# Nanobody swaps against a GntR C-terminal domain protein

The target is a GntR C-terminal domain-containing protein from Anaerovibrio.

Target sequence: MELFDYDMDRAEQHARNNQERQRQENLMHDLKNLLNDETFRRFLWYVLSLCKVMDKSMDVNPVIMAFREGQRDIGIHIMQEVMTAAPEAYEIMRAEHTKQAEEEAETLKMMIKEAILHE

Starting nanobody, numbered sequentially along the chain: EVQLAESGGGLVEPGGSLRLSCAASGRGSVVYRMGWGRQAPGKQRELVATILVSGTTNYVDSVKGRFTISRDNAKNTVYLQMNSLKPEDTAVYYCNAQYASKNRLSQESWGQGTQVTVSS

A model of the two together, with the target as the first chain:
Amino acid sequence: MELFDYDMDRAEQHARNNQERQRQENLMHDLKNLLNDETFRRFLWYVLSLCKVMDKSMDVNPVIMAFREGQRDIGIHIMQEVMTAAPEAYEIMRAEHTKQAEEEAETLKMMIKEAILHE
Amino acid sequence: EVQLAESGGGLVEPGGSLRLSCAASGRGSVVYRMGWGRQAPGKQRELVATILVSGTTNYVDSVKGRFTISRDNAKNTVYLQMNSLKPEDTAVYYCNAQYASKNRLSQESWGQGTQVTVSS
């Protein structure tokens, strides 16, 4: 009985390890599929910006610095999962964001020009 | 879908130069990498030069120092300046673009190809 219980404990641990591996593989598959969607890529970029992945973690207030470092840690983990699922995804999302920002800046410039002309 | 239009191939003597160009077009797509591949008769196609939107370039060893890839962002056009051409460079040269669309993270387009022949 004791040797059988020992064998069952080892078998349970092996099964749990296999389940964890499968869970991670399923996550990567789902993330790769979601990354095909442009709307998801825009939302994910927004989430990463909230996590300050693209910003410096500098602040004169030590409490705010610790909070921002926590946000960044979560964002770095998300970015690592994205890079595992699709290594090209970050560069693609950055290119999409840059294009959108350039279009928004041009639109704003035209709107300001129109407002000045009608004054 | 991204469409590619190449030009600039031809016949040249060893040591000569050619400049290839390729214009990319396509609505709703973001091209993040462009490049040039080549395929000699009986060989597999190989990428020889690539350029990112950022301007970062990469070359295979066989063309380093002789070929230069560049990009005109305003025209969505890439160029391949090929100097010191050798008979071994004889191939059909294909423009390549890698891009994202609304429903696909990464797609690839190849041009129709332009013949480069280096012969005396």
């Amino acid at each position: 009985m004791e040797l059988f219980d020992y064998d069952m404990d080892r078998a349970e641990q092996h099964a749990r390890n296999n389940q964890e591996r499968q869970r991670q593989e399923n996550l990567m598959h789902d993330l790769k599929n979601l990354l095909n969607d442009e709307t998801f890529r825009r939302f994910l970029w927004y989430v990463l910006s909230l996590c300050k992945v693209m910003d410096k973690s500098m602040d004169v207030n030590p409490v705010i610095m610790a909070f921002r470092e926590g946000q960044r840690d979560i964002g770095i983990h998300i970015m690592q999962e994205v890079m595992t699922a699709a290594p090209e995804a970050y560069e693609i999302m950055r290119a999409e964001h840059t294009k959108q920002a350039e279009e928004e800046a041009e639109t704003l410039k035209m709107m300001i020009k129109e407002a000045i002309l009608h004054e | 879908e991204v469409q590619l239009a190449e030009s600039g191939g031809g016949l040249v003597e060893p040591g000569g130069s050619l400049r290839l160009s390729c214009a990319a077009s396509g609505r709703g797509s973001v091209v993040y990498r462009m490049g040039w591949g080549r395929q000699a008769p009986g060989k597999q196609r190989e990428l020889v030069a690539t350029i990112l939107v950022s301007g970062t370039t990469n070359y295979v060893d066989s063309v380093k120092g002789r070929f230069t890839i560049s990009r005109d962002n305003a025209k969505n056009t890439v160029y391949l300046q090929m100097n010191s051409l050798k008979p071994e460079d004889t191939a059909v040269y294909y423009c390549n673009a890698q891009y994202a669309s609304k429903n696909r993270l990464s797609q690839e387009s190849w041009g129709q190809g332009t013949q480069v022949t280096v012969s005396s």

All structures and binding effects here are computed predictions, not experimental measurements.

## Contacts across the CDR loops

Candidate 1 carries K102L and S106D in the nanobody's CDR3. Lys102 shares a backbone-to-backbone hydrogen bond with target Glu38, while Ser106 grazes target Glu88 and Ile92. The pair is predicted to bind far worse than the start. The calculation cannot place it reliably, so there are no new contacts to show which swap is responsible.

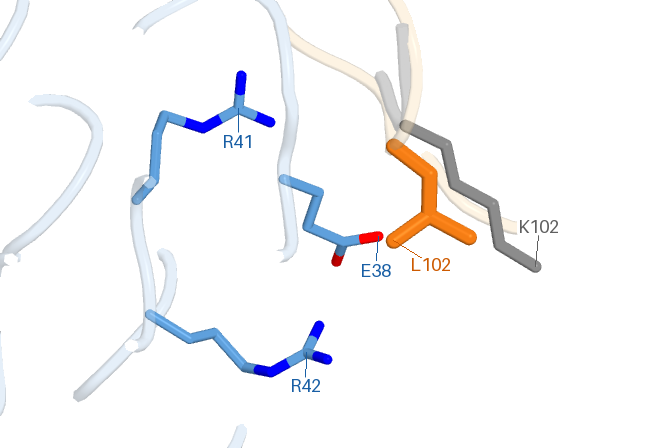
K102L laid onto the earlier pose near target Glu38, Arg41 and Arg42, with the old side chain gray, the new one orange and target residues blue. Here and below, any dashes link polar atoms that lie close in one sampled model; the text follows the consensus of the predictions, so the two can differ.

Candidate 2 combines Y32N in CDR1 with K102N. Tyr32 rests against target Ile92, and Lys102 bonds to target Glu38. The calculation strongly disfavors it and finds no dependable binding mode. A small, polar asparagine may cover Ile92 less well than an aromatic ring.

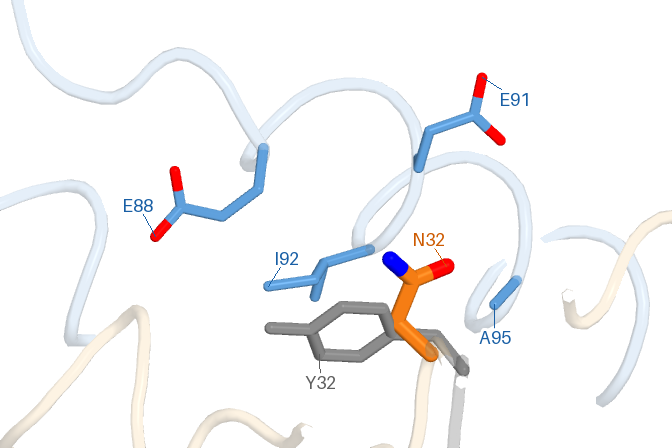
Y32N beside target Glu88, Glu91, Ile92 and Ala95.

Candidate 3 pairs K102N with R33Q, replacing a CDR1 arginine that has no lasting target contact. It is a far poorer predicted binder, and its placement is uncertain. Both swaps remove positive charge, which could matter against this glutamate-rich site.

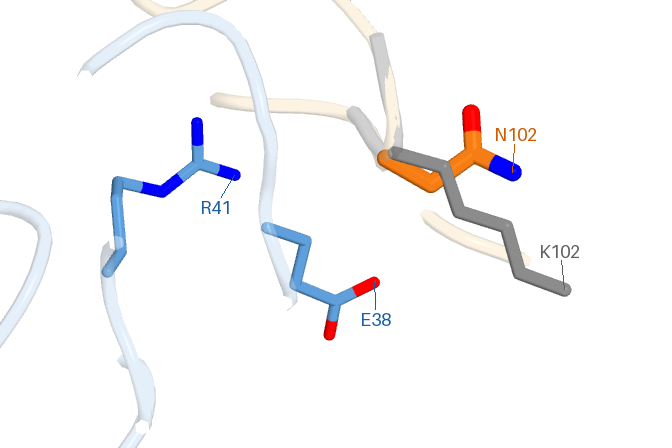
K102N near target Glu38 and Arg41.

Candidate 4 makes S101Y and N103D in CDR3. The Ser101 backbone bonds to target Arg41, and Asn103 brushes target Asn36. The result is far inferior by the score, with no settled pose. Either the bulky ring or the added negative charge might disturb the loop.

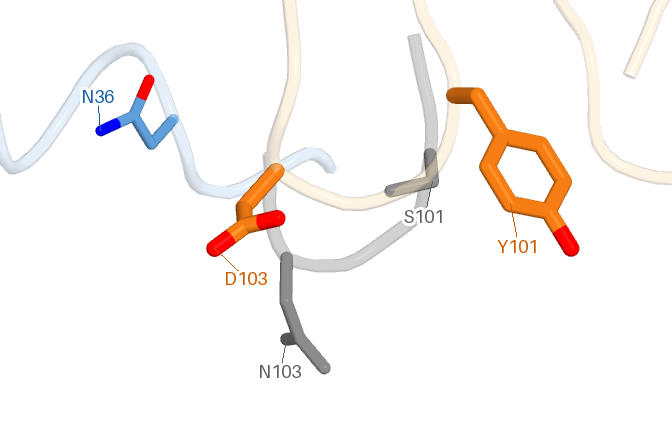
S101Y and N103D with target Asn36.

Candidate 5 changes CDR1 with V30F and Y32L. Val30 lies against target Ala95 and Glu96, and Tyr32 against Ile92 on the same helix. Predicted binding is much worse, and no reliable complex emerges. Both new side chains are hydrophobic, so shape may matter more here than greasiness alone.

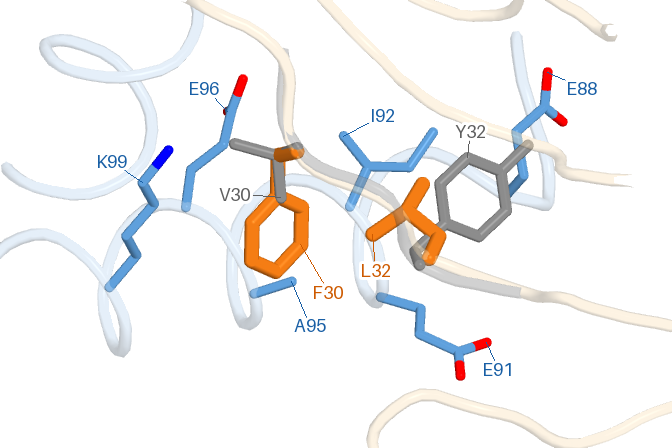
V30F and Y32L laid onto the earlier pose by target Glu88, Ile92, Ala95 and Glu96.

Candidate 6 joins L52F in CDR2 to K102Y. Leu52 leans on target Glu91, while Lys102 holds its backbone bond to target Glu38. This pair is heavily disfavored by the calculation and cannot be positioned with confidence. Either ring might crowd its site.

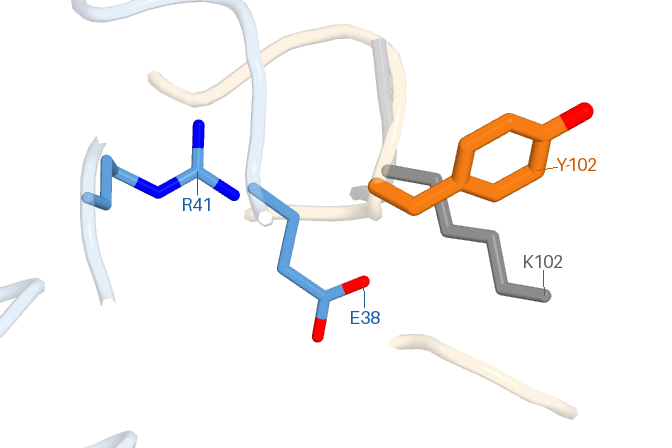
K102Y laid onto the earlier pose near target Glu38 and Arg41.

Candidate 7 carries L52Y, at the same Glu91 contact, and R104Y. In CDR3, Arg104 pairs its backbone with that of target Asn36. The candidate is predicted to bind much worse, so the start remains the best design so far. Without a trustworthy pose, contacts cannot explain the loss.

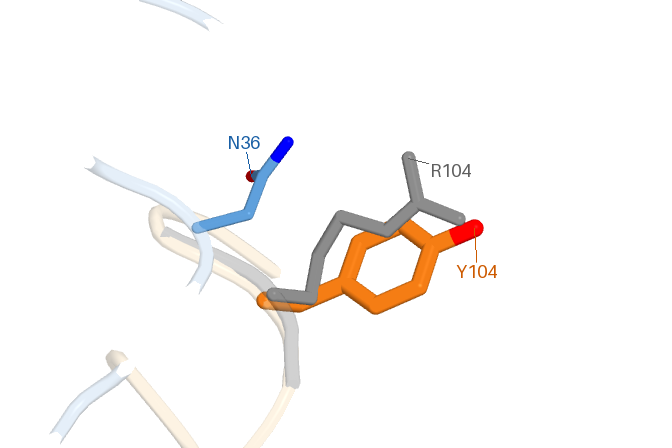
R104Y beside target Asn36.

## CDR2 and the interface margins

Candidate 8 makes V53S in CDR2 and Q107S in CDR3. Neither old residue touches the target consistently. It is a better predicted binder and becomes the best design so far, with both swaps carried forward. Ser53 hydrogen-bonds to target Glu91 and Arg94, and its backbone also bonds to Glu91, while Ser107 finds no steady partner. A hydroxyl suits these charged neighbors better than valine does and plausibly explains the gain, although neither swap is tested alone.

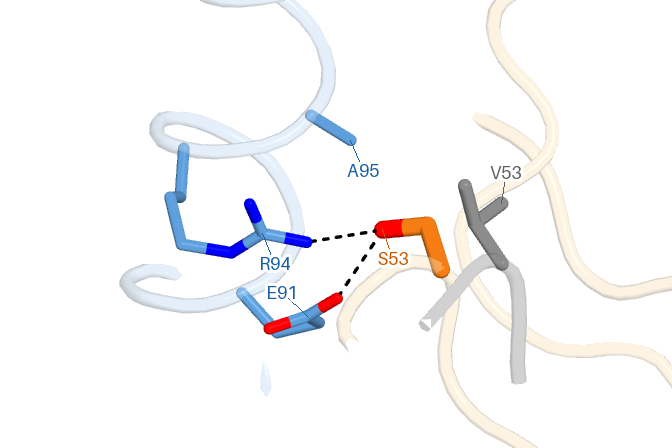
V53S with target Glu91, Arg94 and Ala95.

Candidate 9 introduces S29L and V30I in CDR1. The Ser29 backbone bonds to target Lys99, and Val30 sits on target Ala95 and Glu96. By the score it is far inferior to candidate 8. No convincing pose is found, perhaps because this stretch has little room for larger side chains.

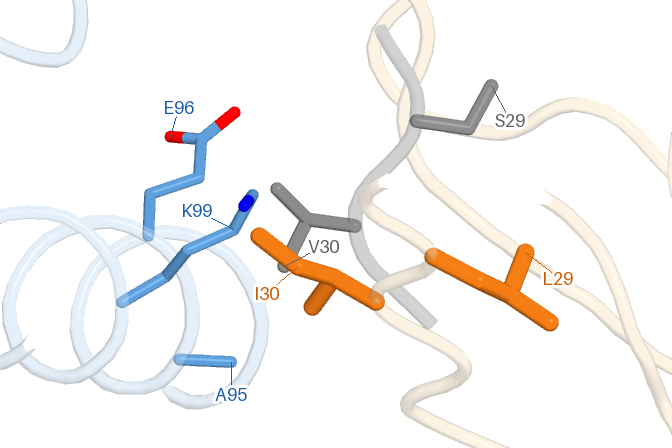
S29L and V30I near target Ala95, Glu96 and Lys99.

Candidate 10 has the single swap Q98A, at a CDR3 glutamine with no persistent target contact. The calculation favors it, and Ala98 joins Ser53 and Ser107 in the best design so far. Alanine makes no steady contact either, so contacts do not explain the gain. The smaller residue may help the loop settle.

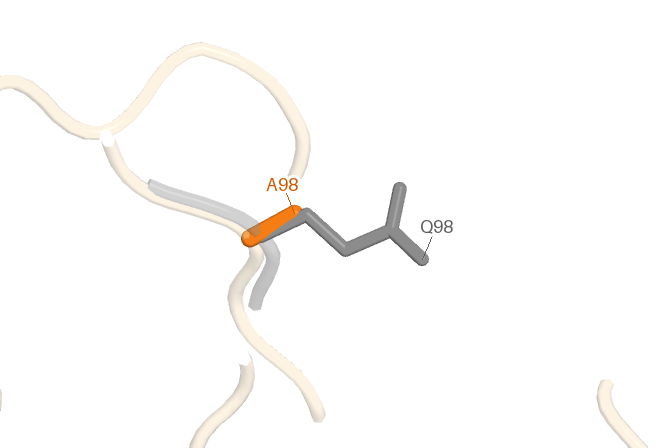
Q98A, with no target residue close enough to be drawn.

## Loop side chains facing the target helices

Candidate 11 combines S101R and L105I in CDR3. Ser101 bonds through its backbone to target Arg41. Leu105 nestles among target Leu35, Asn36, Ala89 and Ile92, with a backbone bond to Asn36. The pair is predicted to bind worse than candidate 10. All these contacts survive, Ile105 also reaches Arg41, and binder Tyr32 gains packing against target Glu88. The contacts therefore leave the decline unexplained, though a branch near the backbone or a long arginine might strain the loop.

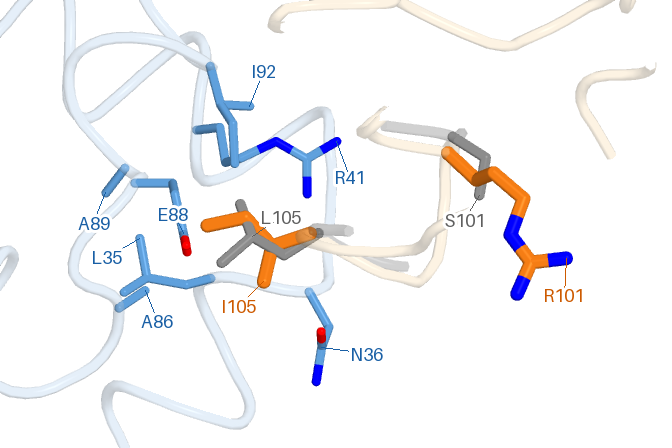
S101R and L105I among target Leu35, Asn36, Arg41, Ala89 and Ile92.

Candidate 12 makes S53K alone, replacing the serine that hydrogen-bonds to target Glu91. It is a much poorer predicted binder. Lys53 loses that bond and lies against target Ala95 and Thr98, forming no salt bridge. Together with the earlier valine, this suggests that the position suits a side chain that is both short and polar.

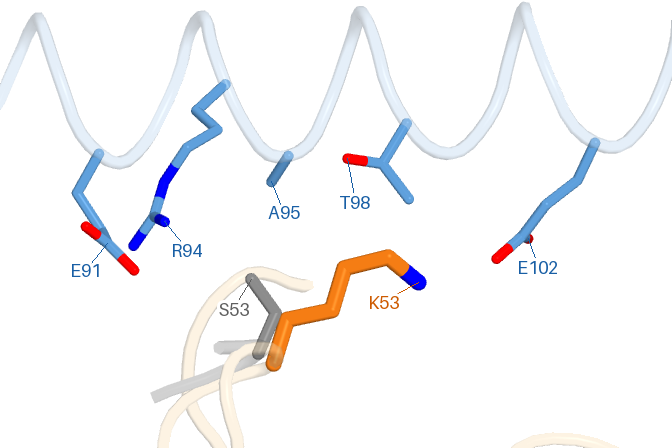
S53K near target Glu91, Arg94, Ala95 and Thr98.

Candidate 13 carries N103H and S106F. Asn103 only skims target Asn36, as Ser106 does target Glu88 and Ile92. The calculation disfavors it by a wide margin. His103 stays in marginal contact and Phe106 has no steady partner, although binder Leu105 picks up target Arg41. The rings appear to add bulk without useful packing of their own.

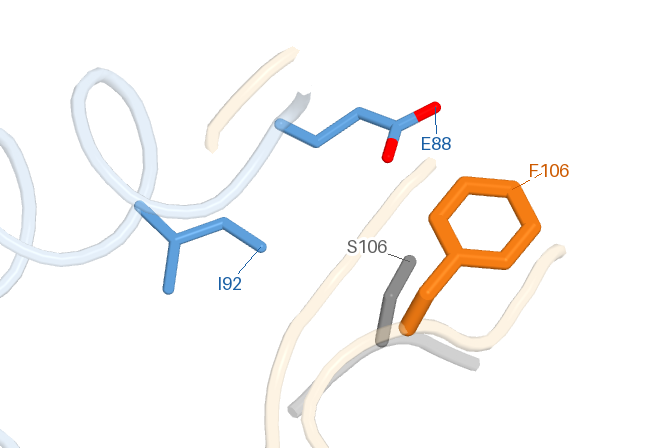
S106F with target Glu88 and Ile92.

Candidate 14 tests R104S alone, where the arginine's backbone bonds to that of target Asn36. It is predicted to bind far worse, and its position on the target becomes uncertain. Serine could make the same backbone bond, so the arginine side chain probably contributes through charge or loop shape. That reading also fits the tyrosine in candidate 7.

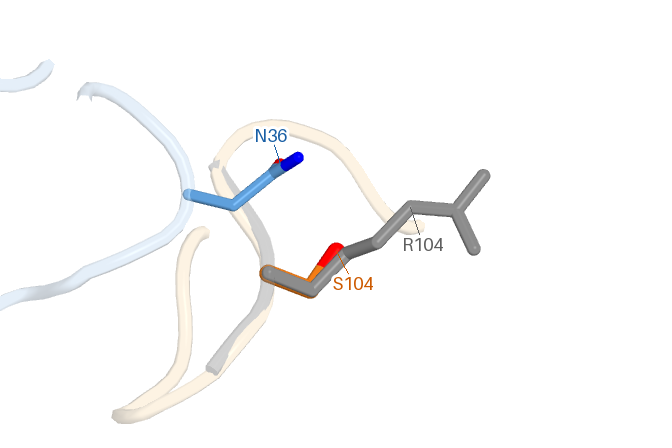
R104S beside target Asn36.

## The Glu88 to Glu96 helix face

Candidate 15 pairs N58K in CDR2 with A100S in CDR3. Asn58 has no stable target contact, and Ala100 lightly touches target Arg41, Ile92 and Glu96. It is superior to candidate 10 by the score, and both swaps enter the best design so far. Ser100 hydrogen-bonds to Glu96, while Lys58 has no regular partner. Target Glu88 also gains a hydrogen bond and packing from binder Tyr32, and a salt bridge from binder Arg33. The new hydroxyl may steady the loops along the helix, though the lysine's charge could contribute too.

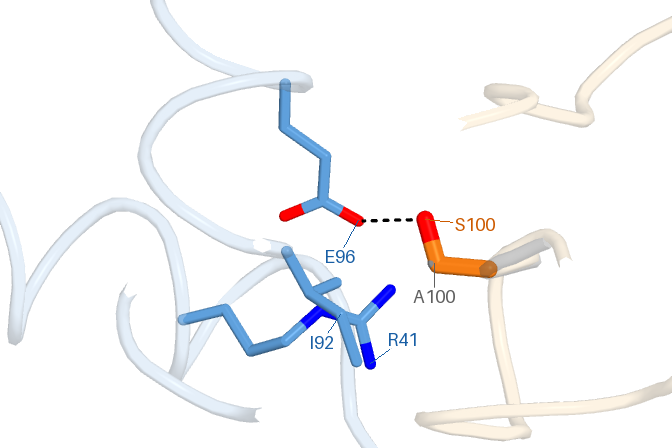
A100S with target Arg41, Ile92 and Glu96.

Candidate 16 makes V30I and Y32R. Val30 now contacts target Ala95, Glu96 and Lys99, while Tyr32 bonds to target Glu88 and rests on it and Ile92. Predicted binding is far worse than for candidate 15, with no reliable pose. Arginine could pair with glutamate but may be a poor substitute for the ring. V30I also appears in candidate 9, so either swap could be responsible.

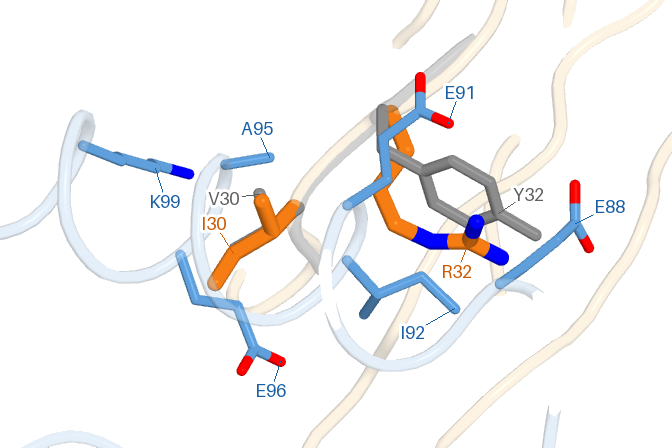
V30I and Y32R laid onto the earlier pose by target Glu88, Ile92, Ala95, Glu96 and Lys99.

## The whole interface

The overall best is candidate 15, carrying V53S, N58K, Q98A, A100S and Q107S. It is predicted to bind far better than the start, with moderate confidence in the modelled interface.

Final sequence: EVQLAESGGGLVEPGGSLRLSCAASGRGSVVYRMGWGRQAPGKQRELVATILSSGTTKYVDSVKGRFTISRDNAKNTVYLQMNSLKPEDTAVYYCNAAYSSKNRLSSESWGQGTQVTVSS

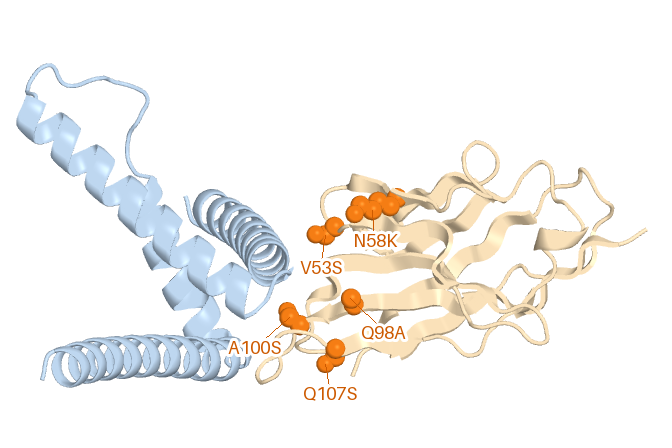
The final complex, with the target pale blue, the binder pale orange and side chains that differ from the start as orange spheres.

The predictions favor a CDR3 that grips through its backbone, with Ser101 bonding to target Arg41, Lys102 to target Glu38, and Arg104 and Leu105 to target Asn36. Leu105 adds hydrophobic packing against target Leu35 and Ile92. The case for keeping arginine at 104 rests on an isolated swap, whereas the case for Ser101, Lys102 and Leu105 comes only from paired ones.

Along the target helix from Glu88 to Lys99, the favored binder keeps compact Ser29 and Val30 near Lys99, aromatic Tyr32 over Glu88 and Ile92, positive Arg33 by Glu88, and aliphatic Leu52 against Glu91. Small hydroxyl side chains appear to suit binder positions 53 and 100, although the Ser53 bonds are not among the final model's steady contacts. Alanine is preferred over glutamine at binder position 98.

The calculations argue against lysine at binder position 53 and, less specifically, against candidates that add aromatic bulk to the loops, enlarge Val30, replace Tyr32 or strip positive charge from CDR3. They favor preserving the existing packing and backbone bonds while placing short hydrogen-bonding groups beside the target's glutamates.